# A nanobody against a DUF1905 protein from Agreia bicolorata

The target was a DUF1905 domain-containing protein from Agreia bicolorata, and the binder a 118-residue nanobody.

Target sequence: MKPVIFDAQLYSLPSTNAWVFVSLPLDASDEIRERTSVPRPGFGSVYVTATIGSTTWTTSIFPESGGGPYVLPVKKTVRSAEGIAVGDTATVTVEIDLSRY

Starting design: QVQLQESGGGLVQAGGSLRLSCAASGSSILIINAGWYRQAPGKEREFVAAIDLFGSTNYADSVKGRFTISRDNAKNTVYLQMNSLKPEDTAVYYCAVEIYEPPTKIYWGQGTQVTVSS

Here is the predicted structure of the unmutated complex.
Amino acid sequence: MKPVIFDAQLYSLPSTNAWVFVSLPLDASDEIRERTSVPRPGFGSVYVTATIGSTTWTTSIFPESGGGPYVLPVKKTVRSAEGIAVGDTATVTVEIDLSRY
Amino acid sequence: QVQLQESGGGLVQAGGSLRLSCAASGSSILIINAGWYRQAPGKEREFVAAIDLFGSTNYADSVKGRFTISRDNAKNTVYLQMNSLKPEDTAVYYCAVEIYEPPTKIYWGQGTQVTVSS
Repeated sequence: MKPVIFDAQLYSLPSTNAWVFVSLPLDASDEIRERTSVPRPGFGSVYVTATIGSTTWTTSIFPESGGGPYVLPVKKTVRSAEGIAVGDTATVTVEIDLSRY
Repeated sequence: QVQLQESGGGLVQAGGSLRLSCAASGSSILIINAGWYRQAPGKEREFVAAIDLFGSTNYADSVKGRFTISRDNAKNTVYLQMNSLKPEDTAVYYCAVEIYEPPTKIYWGQGTQVTVSS
């Protein structure tokens, strides 16, 4: 699968105790959901390599119930390294190794 | 290492209520998805309720209107409020949580017995 590149605003969820996220575009989320639909244990999370600016890390993205966008956590270490915070827009690259699925 | 602590099961008369809890221990973790499943003797494990990171809930038809799943992310705890209990609700109840630690992992509770007498 080609890398997914998108702009997204950093946000927090009220009940997550300062965790920060971005949402993937719906069209990319639909493709990821389709390409990772093989039966497997779990709730549908997908391992990814994420890049913002000069920072690259491995993590998971999580599907929203009912076929919504996937959500990517953006850890404090990444935010500090890139000088970004809740409310900022970042250019995000997400890569999936489909051979895992 | 993440550990799950389930509590709140027991014996209750029909029409009664119980509240199950499933608490995850660990530093710098986030519960992404959580759910409750149950297994009665001689039956397959069945889905009861689930809640996602965004608070969106889903329920088995047999429990809609009677059971409520909720979460307290400050305590990393998931709850199942079970009201208007029926003998048919008798089962071992298991919590399942998907935890971001990263990456994500699925953890299952040990099970707690719920017995509803007529």

All structures and outcomes here were computed, with nothing measured at the bench. Numbering runs sequentially along each chain, without an antibody scheme.

The starting nanobody used all three CDRs. In CDR1, Leu30 lay against target Thr16, Trp19 and Phe21, Ile32 against target Phe62, and Asn33 against target Phe43. CDR2 set Leu53 and Phe54 on target Leu13, while Asp52 hydrogen-bonded to target Ser65. CDR3 reached from target Trp19 across the Thr59–Phe62 strand to Phe43 and Tyr47. Each round was built on, and compared with, the best design so far.

## Round 1

Against the starting design, Leu53Val + Glu98Asn lost on predicted affinity. The binder's Leu53 had rested on target Leu13 and Phe21, and its Glu98 had touched target Phe43 and hydrogen-bonded to Ser45. Both replacements were shorter, but the variant could not be placed reliably on the target, so contacts offered no explanation.

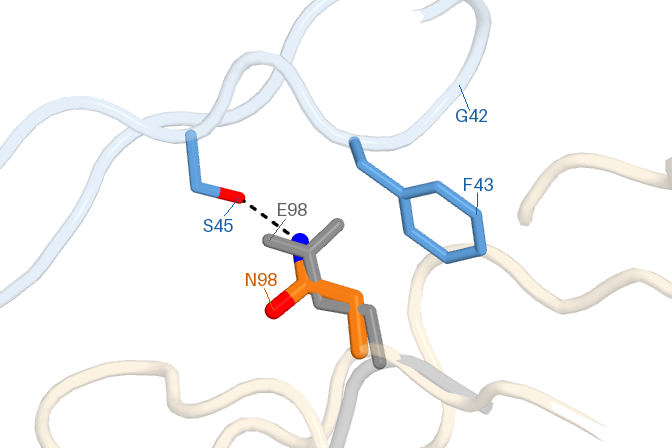
Glu98Asn near target Gly42, Phe43 and Ser45, with the old side chain gray, the new one orange and target residues blue. Throughout, dashed lines are the polar contacts of just the one model drawn; some don't hold up in repeat predictions, and the text doesn't count them.

## Round 2

Ser56Asn + Pro103Trp was predicted to enhance affinity. In CDR3, proline had reached only target Tyr47, whereas the broad indole also covered Thr58 and Thr59. In CDR2, Asn56 hydrogen-bonded to target Glu64, where serine had merely grazed Ser65. The binder's Pro102 also paired backbone to backbone with target Ser60. Either mutation could have helped, and both were carried forward.

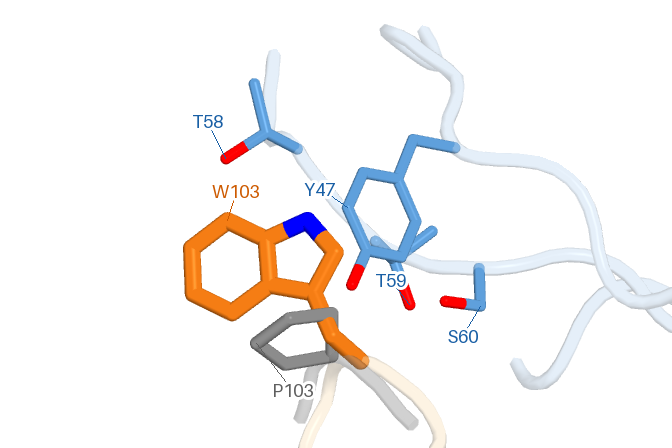
Pro103Trp beside target Tyr47, Thr58, Thr59 and Ser60.

## Round 3

Following Phe54His + Trp103Leu, the complex showed impaired binding in the prediction. The CDR2 histidine hydrogen-bonded to target Tyr11 and Glu64 but gave up phenylalanine's contact with Val71, and Leu103 no longer reached target Thr58. Both mutations reduced nonpolar surface, and either might have been responsible.

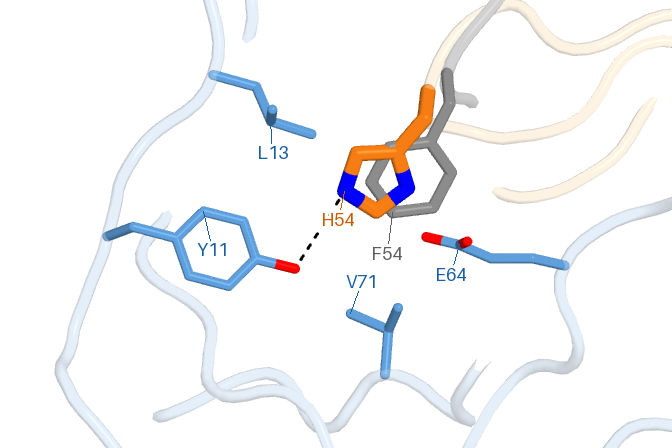
Phe54His among target Tyr11, Leu13, Glu64 and Val71.

## Round 4

Glu98Gln appeared to impair computed binding. This CDR3 side chain still lay on target Phe43 but lost its hydrogen bond to Ser45, and the binder's Trp103 and Ile106 slipped off target Thr59 and Gly42, respectively. Glutamine has nearly the shape of glutamate, which suggested that the charged carboxylate mattered.

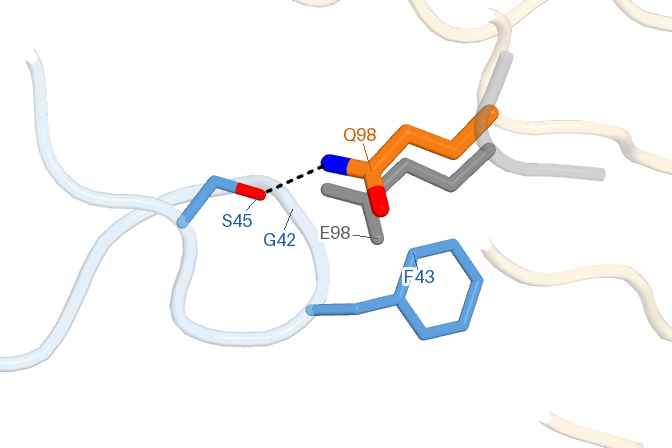
Glu98Gln near target Gly42, Phe43 and Ser45.

## Round 5

Phe54His alone made for a worse predicted binder. Histidine again hydrogen-bonded to target Tyr11 and Glu64, kept Leu13 and lost Val71. Polar groups must shed water to make such bonds, so these probably failed to repay the loss of a phenyl ring against aliphatic side chains.

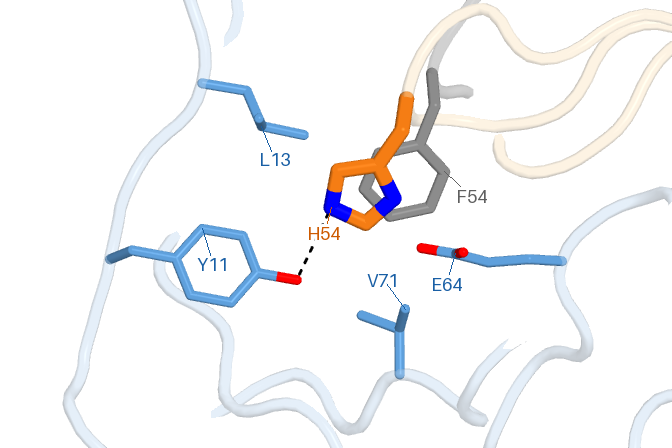
Phe54His with target Tyr11, Leu13, Glu64 and Val71.

## Round 6

The expected effect of Ser28Ile + Leu30Val on affinity was detrimental. In CDR1, Ser28 had brushed target Trp19, and isoleucine found no lasting partner. Val30 kept target Trp19 but fell short of Thr16 and Phe21. That lost reach was a plausible cause, although the pair was not separated.

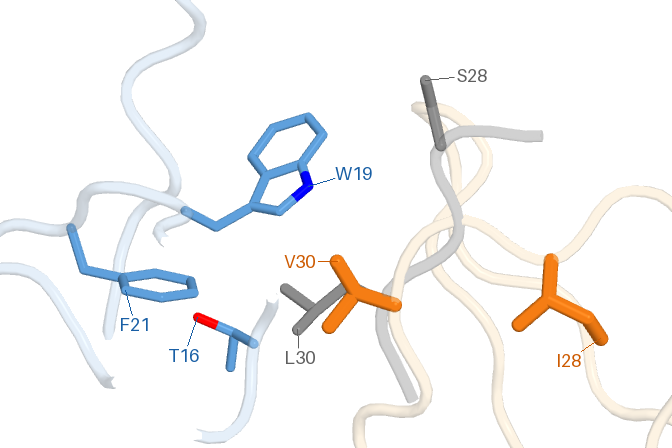
Leu30Val and Ser28Ile near target Thr16, Trp19 and Phe21.

## Round 7

Against the best design so far, Tyr100Gln lost on modelled affinity. Like tyrosine, the CDR3 glutamine touched target Trp19 and Pro73 and hydrogen-bonded to Thr59, so the contacts did not explain the result. A rigid aromatic ring may simply have filled that space better than a flexible amide.

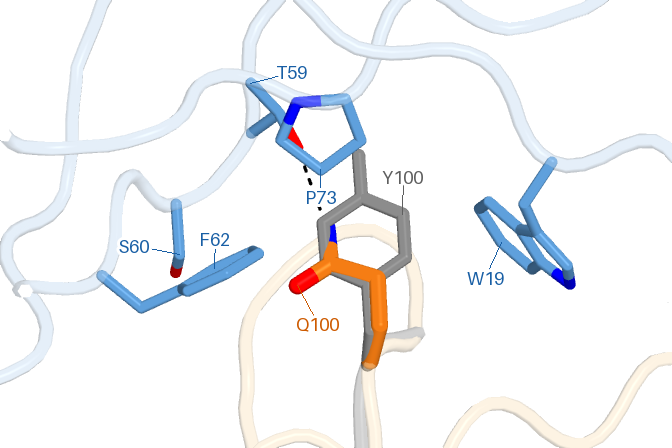
Tyr100Gln among target Trp19, Thr59, Ser60, Phe62 and Pro73.

## Round 8

Ser28His + Ile32Pro came out as affinity-enhancing in the prediction. His28 only skimmed target Asn17 and Trp19, and Pro32 sat on target Phe62 as isoleucine had. The binder's Leu30, however, now reached Phe62 too. Proline restricts the backbone and may have settled CDR1, though histidine could also have contributed. Both mutations were kept.

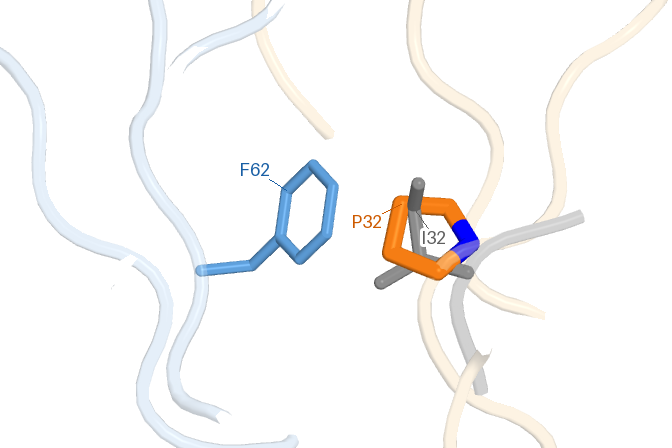
Ile32Pro against target Phe62.

## Round 9

Following Leu30Ala + Gly35Asn, predicted binding was severely impaired. Leucine had spanned target Thr16, Trp19, Phe21 and Phe62, of which alanine retained only Trp19. Asn35 leaned on target Phe43, which glycine had hardly reached. Stripping the aromatic patch of its partner was probably costly, but adding a side chain at the binder's position 35 may also have hurt.

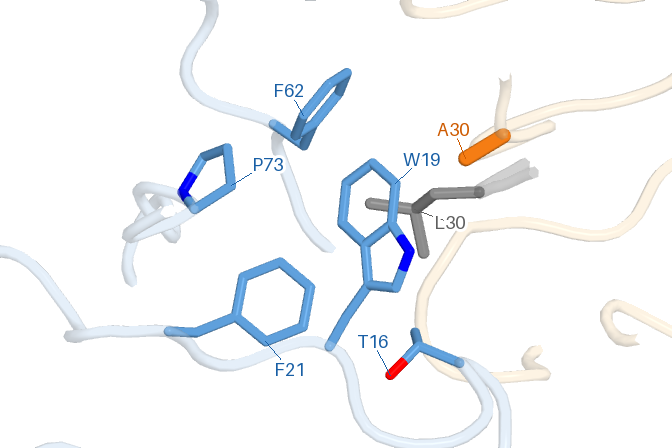
Leu30Ala with target Thr16, Trp19, Phe21, Phe62 and Pro73.

## Round 10

Asn33Asp + Asn56Met appeared to impair modelled binding greatly. Position 33 in CDR1 stayed on target Phe43 and position 56 in CDR2 on target Ser65, but the binder's Ile106 lost target Gly42 and Phe43. A new negative charge against a phenyl ring, or the loss of the amide at 56, could have been to blame.

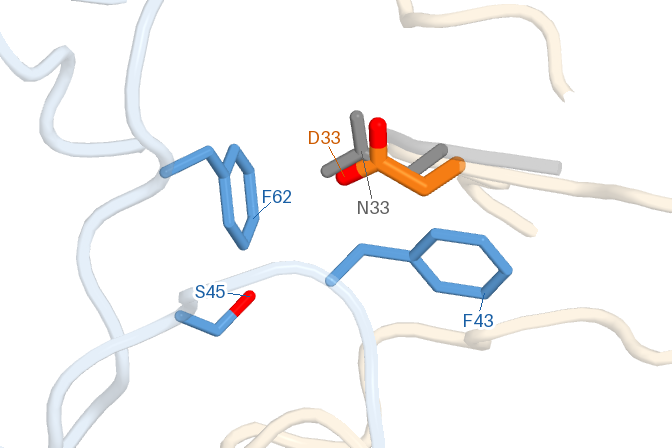
Asn33Asp near target Phe43, Ser45 and Phe62.

## Round 11

Glu98Gln, now tried with the revised CDR1, made for a worse binder in the prediction. The bond to target Ser45 vanished again, as did backbone hydrogen bonds from the binder's Pro102 to target Thr59 and its Thr104 to target Ser60. Glutamate seemed to help seat the rest of CDR3.

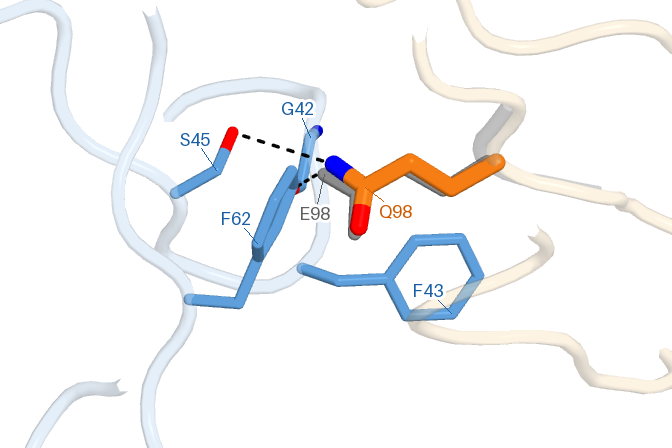
Glu98Gln with target Gly42, Phe43, Ser45 and Phe62.

## Round 12

The computed effect of Leu30Trp on affinity was detrimental. Tryptophan touched the same target residues as leucine, but the binder's Leu53 shifted off target Leu13 and Phe21 toward Ser15 and Val71. The larger ring apparently crowded CDR2 out of its place.

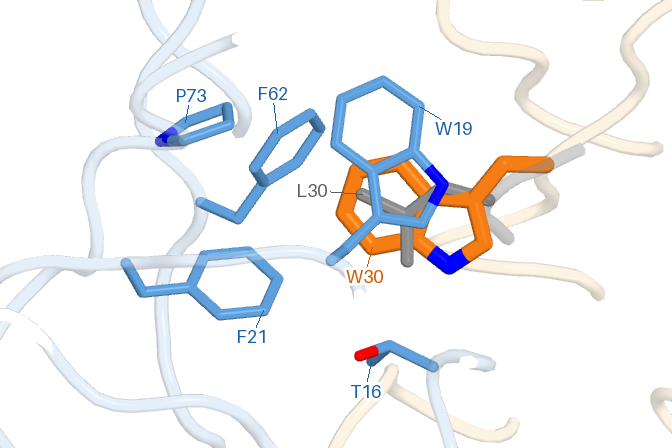
Leu30Trp among target Thr16, Trp19, Phe21, Phe62 and Pro73.

## Round 13

Against the best design so far, Leu30Ile lost on predicted affinity. Isoleucine held target Trp19 and Phe21 but missed Thr16 and Phe62. With size and hydrophobicity essentially unchanged, branching close to the backbone was the likely handicap.

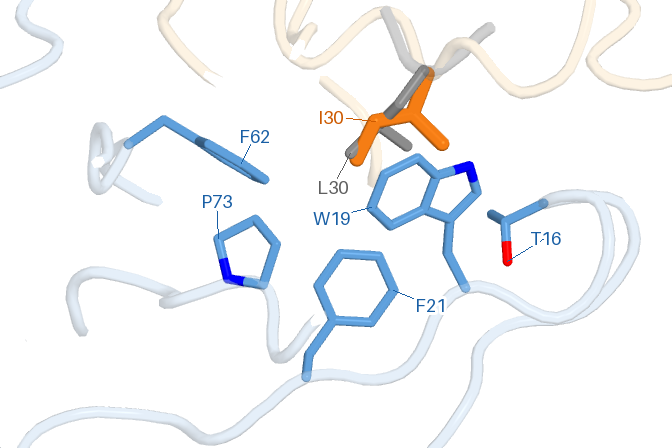
Leu30Ile beside target Thr16, Trp19, Phe21, Phe62 and Pro73.

## Round 14

Asp52Tyr + Thr104Gly was predicted to roughly preserve affinity. In CDR2, Tyr52 traded aspartate's hydrogen bonds to target Ser65 for packing along Pro63, Glu64 and Ser65. In CDR3, Gly104 kept the backbone bond to target Ser60 but lost threonine's side-chain contacts with Ser45 and Ser60. The mutations may have been neutral or offset each other, and neither was kept.

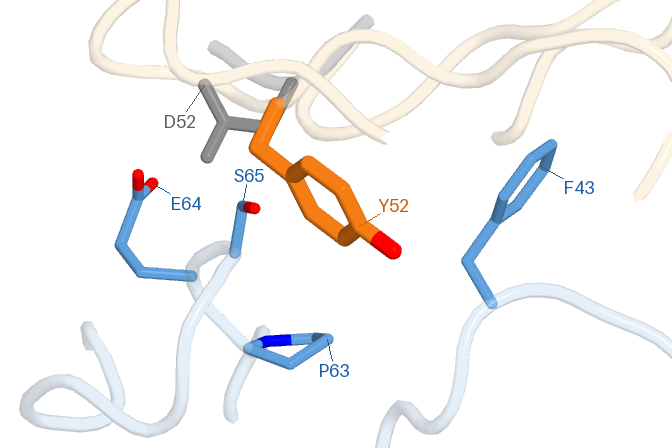
Asp52Tyr near target Phe43, Pro63, Glu64 and Ser65.

## Round 15

Following Pro32Met, the modelled complex showed impaired binding. Methionine still touched target Phe62, but the binder's Leu30 and Leu53 lost that ring. Its Asp52 also gave up a bond to target Ser65 and sat near the like-charged Glu64. This fitted the idea that proline organized the surrounding loops.

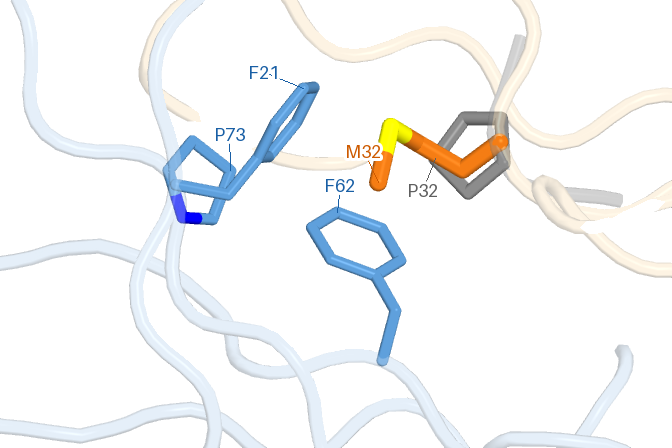
Pro32Met with target Phe21, Phe62 and Pro73.

## Round 16

Ala96Met appeared to improve predicted binding. At the base of CDR3, both residues touched target Phe43, and no new partner emerged. The longer, sulfur-containing side chain presumably covered the ring more fully. The mutation was carried forward.

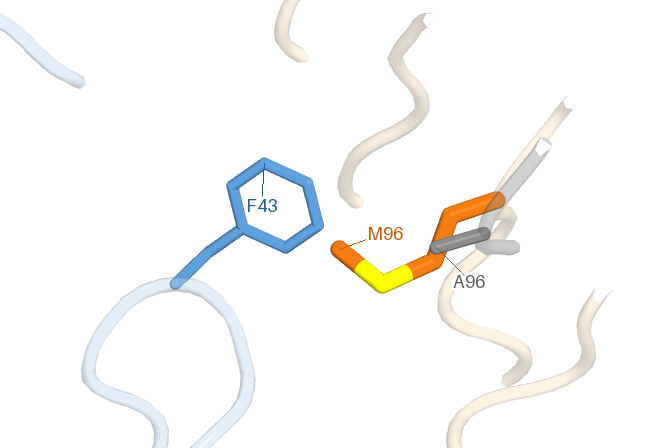
Ala96Met against target Phe43.

## Round 17

With Met96 in place, Glu98Gln made for a far worse predicted binder. This time glutamine kept both the contact with target Phe43 and the bond to Ser45, and only the packing of the binder's Thr104 on target Ser60 was lost. That hardly explained so large a drop. The common thread in the glutamine variants was the missing charge.

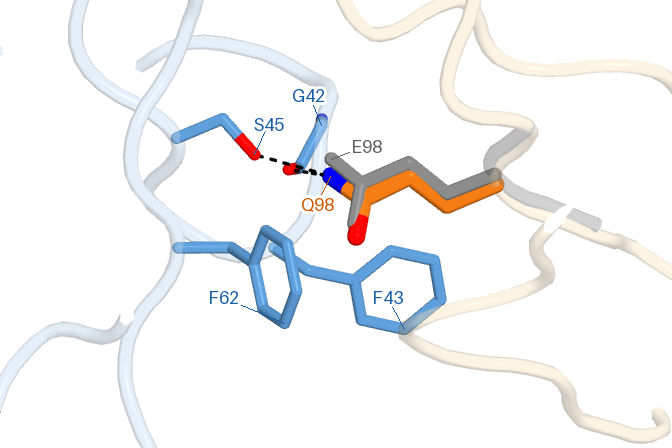
Glu98Gln beside target Gly42, Phe43, Ser45 and Phe62.

## Round 18

The expected effect of Pro32Ile + Ile106Thr on affinity was detrimental. Ile32 stayed on target Phe62, while the binder's Leu30 lost it. In CDR3, Ile106 had covered target Gly42 and Phe43, but the smaller, polar threonine scarcely reached Gly42. Either loss could have mattered.

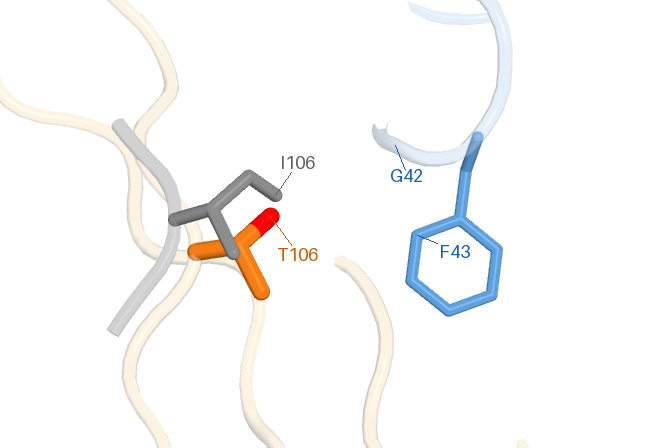
Ile106Thr near target Gly42 and Phe43.

## Round 19

Against the best design so far, Pro32Ile + Trp103Leu lost on computed affinity. Isoleucine again kept target Phe62 while the binder's Leu30 let go of it. Leu103 held target Tyr47 and Thr59 but not Thr58, and the binder's Ile106 left target Phe43. Neither mutation could be singled out.

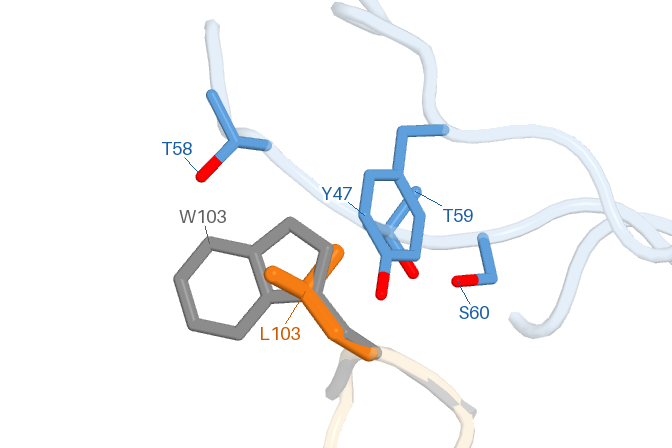
Trp103Leu beside target Tyr47, Thr58, Thr59 and Ser60.

## The final design

The best design overall came from round 16 and carried Ser28His + Ile32Pro + Ser56Asn + Ala96Met + Pro103Trp. It was predicted to bind far better than the start, with moderate confidence in the modelled interface.

Final sequence: QVQLQESGGGLVQAGGSLRLSCAASGSHILIPNAGWYRQAPGKEREFVAAIDLFGNTNYADSVKGRFTISRDNAKNTVYLQMNSLKPEDTAVYYCMVEIYEPWTKIYWGQGTQVTVSS

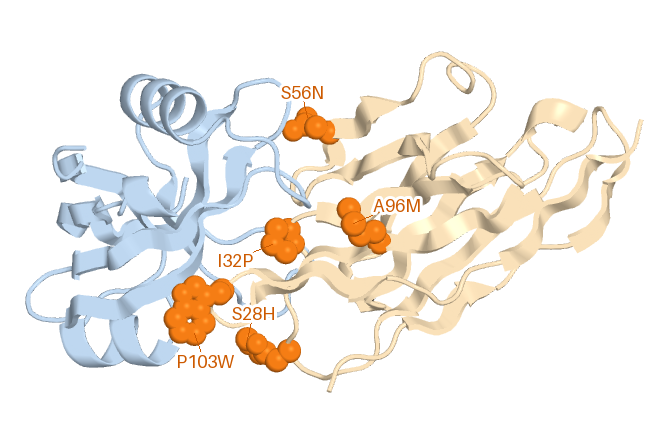
The final complex, with the target pale blue, the binder pale orange and side chains that differ from the start as orange spheres.

## What this target wants

The predictions favored well-fitted nonpolar cover of the target's aromatic residues. Around target Trp19, Phe21 and Phe62, that meant leucine at binder position 30, proline at 32 and tyrosine at 100, with Leu53 and Phe54 extending the cover to target Leu13. Target Phe43 was best served by methionine at binder position 96, alongside Asn33, Ile106 and a negatively charged Glu98 that also bonded to target Ser45.

The favored designs also laid Trp103 across target Tyr47, Thr58 and Thr59, bonded the CDR3 backbone to target Thr59 and Ser60, and placed Asn56 near target Glu64. The roles of Trp103, Asn56, His28, Asn33, Leu53 and Ile106 were seen only in paired mutations and remained less certain.

The predictions argued against enlarging, shrinking or β-branching the binder's Leu30, replacing its Pro32, neutralizing its Glu98, or exchanging its Phe54 or Tyr100 for more polar side chains, even when hydrogen bonds were kept or gained.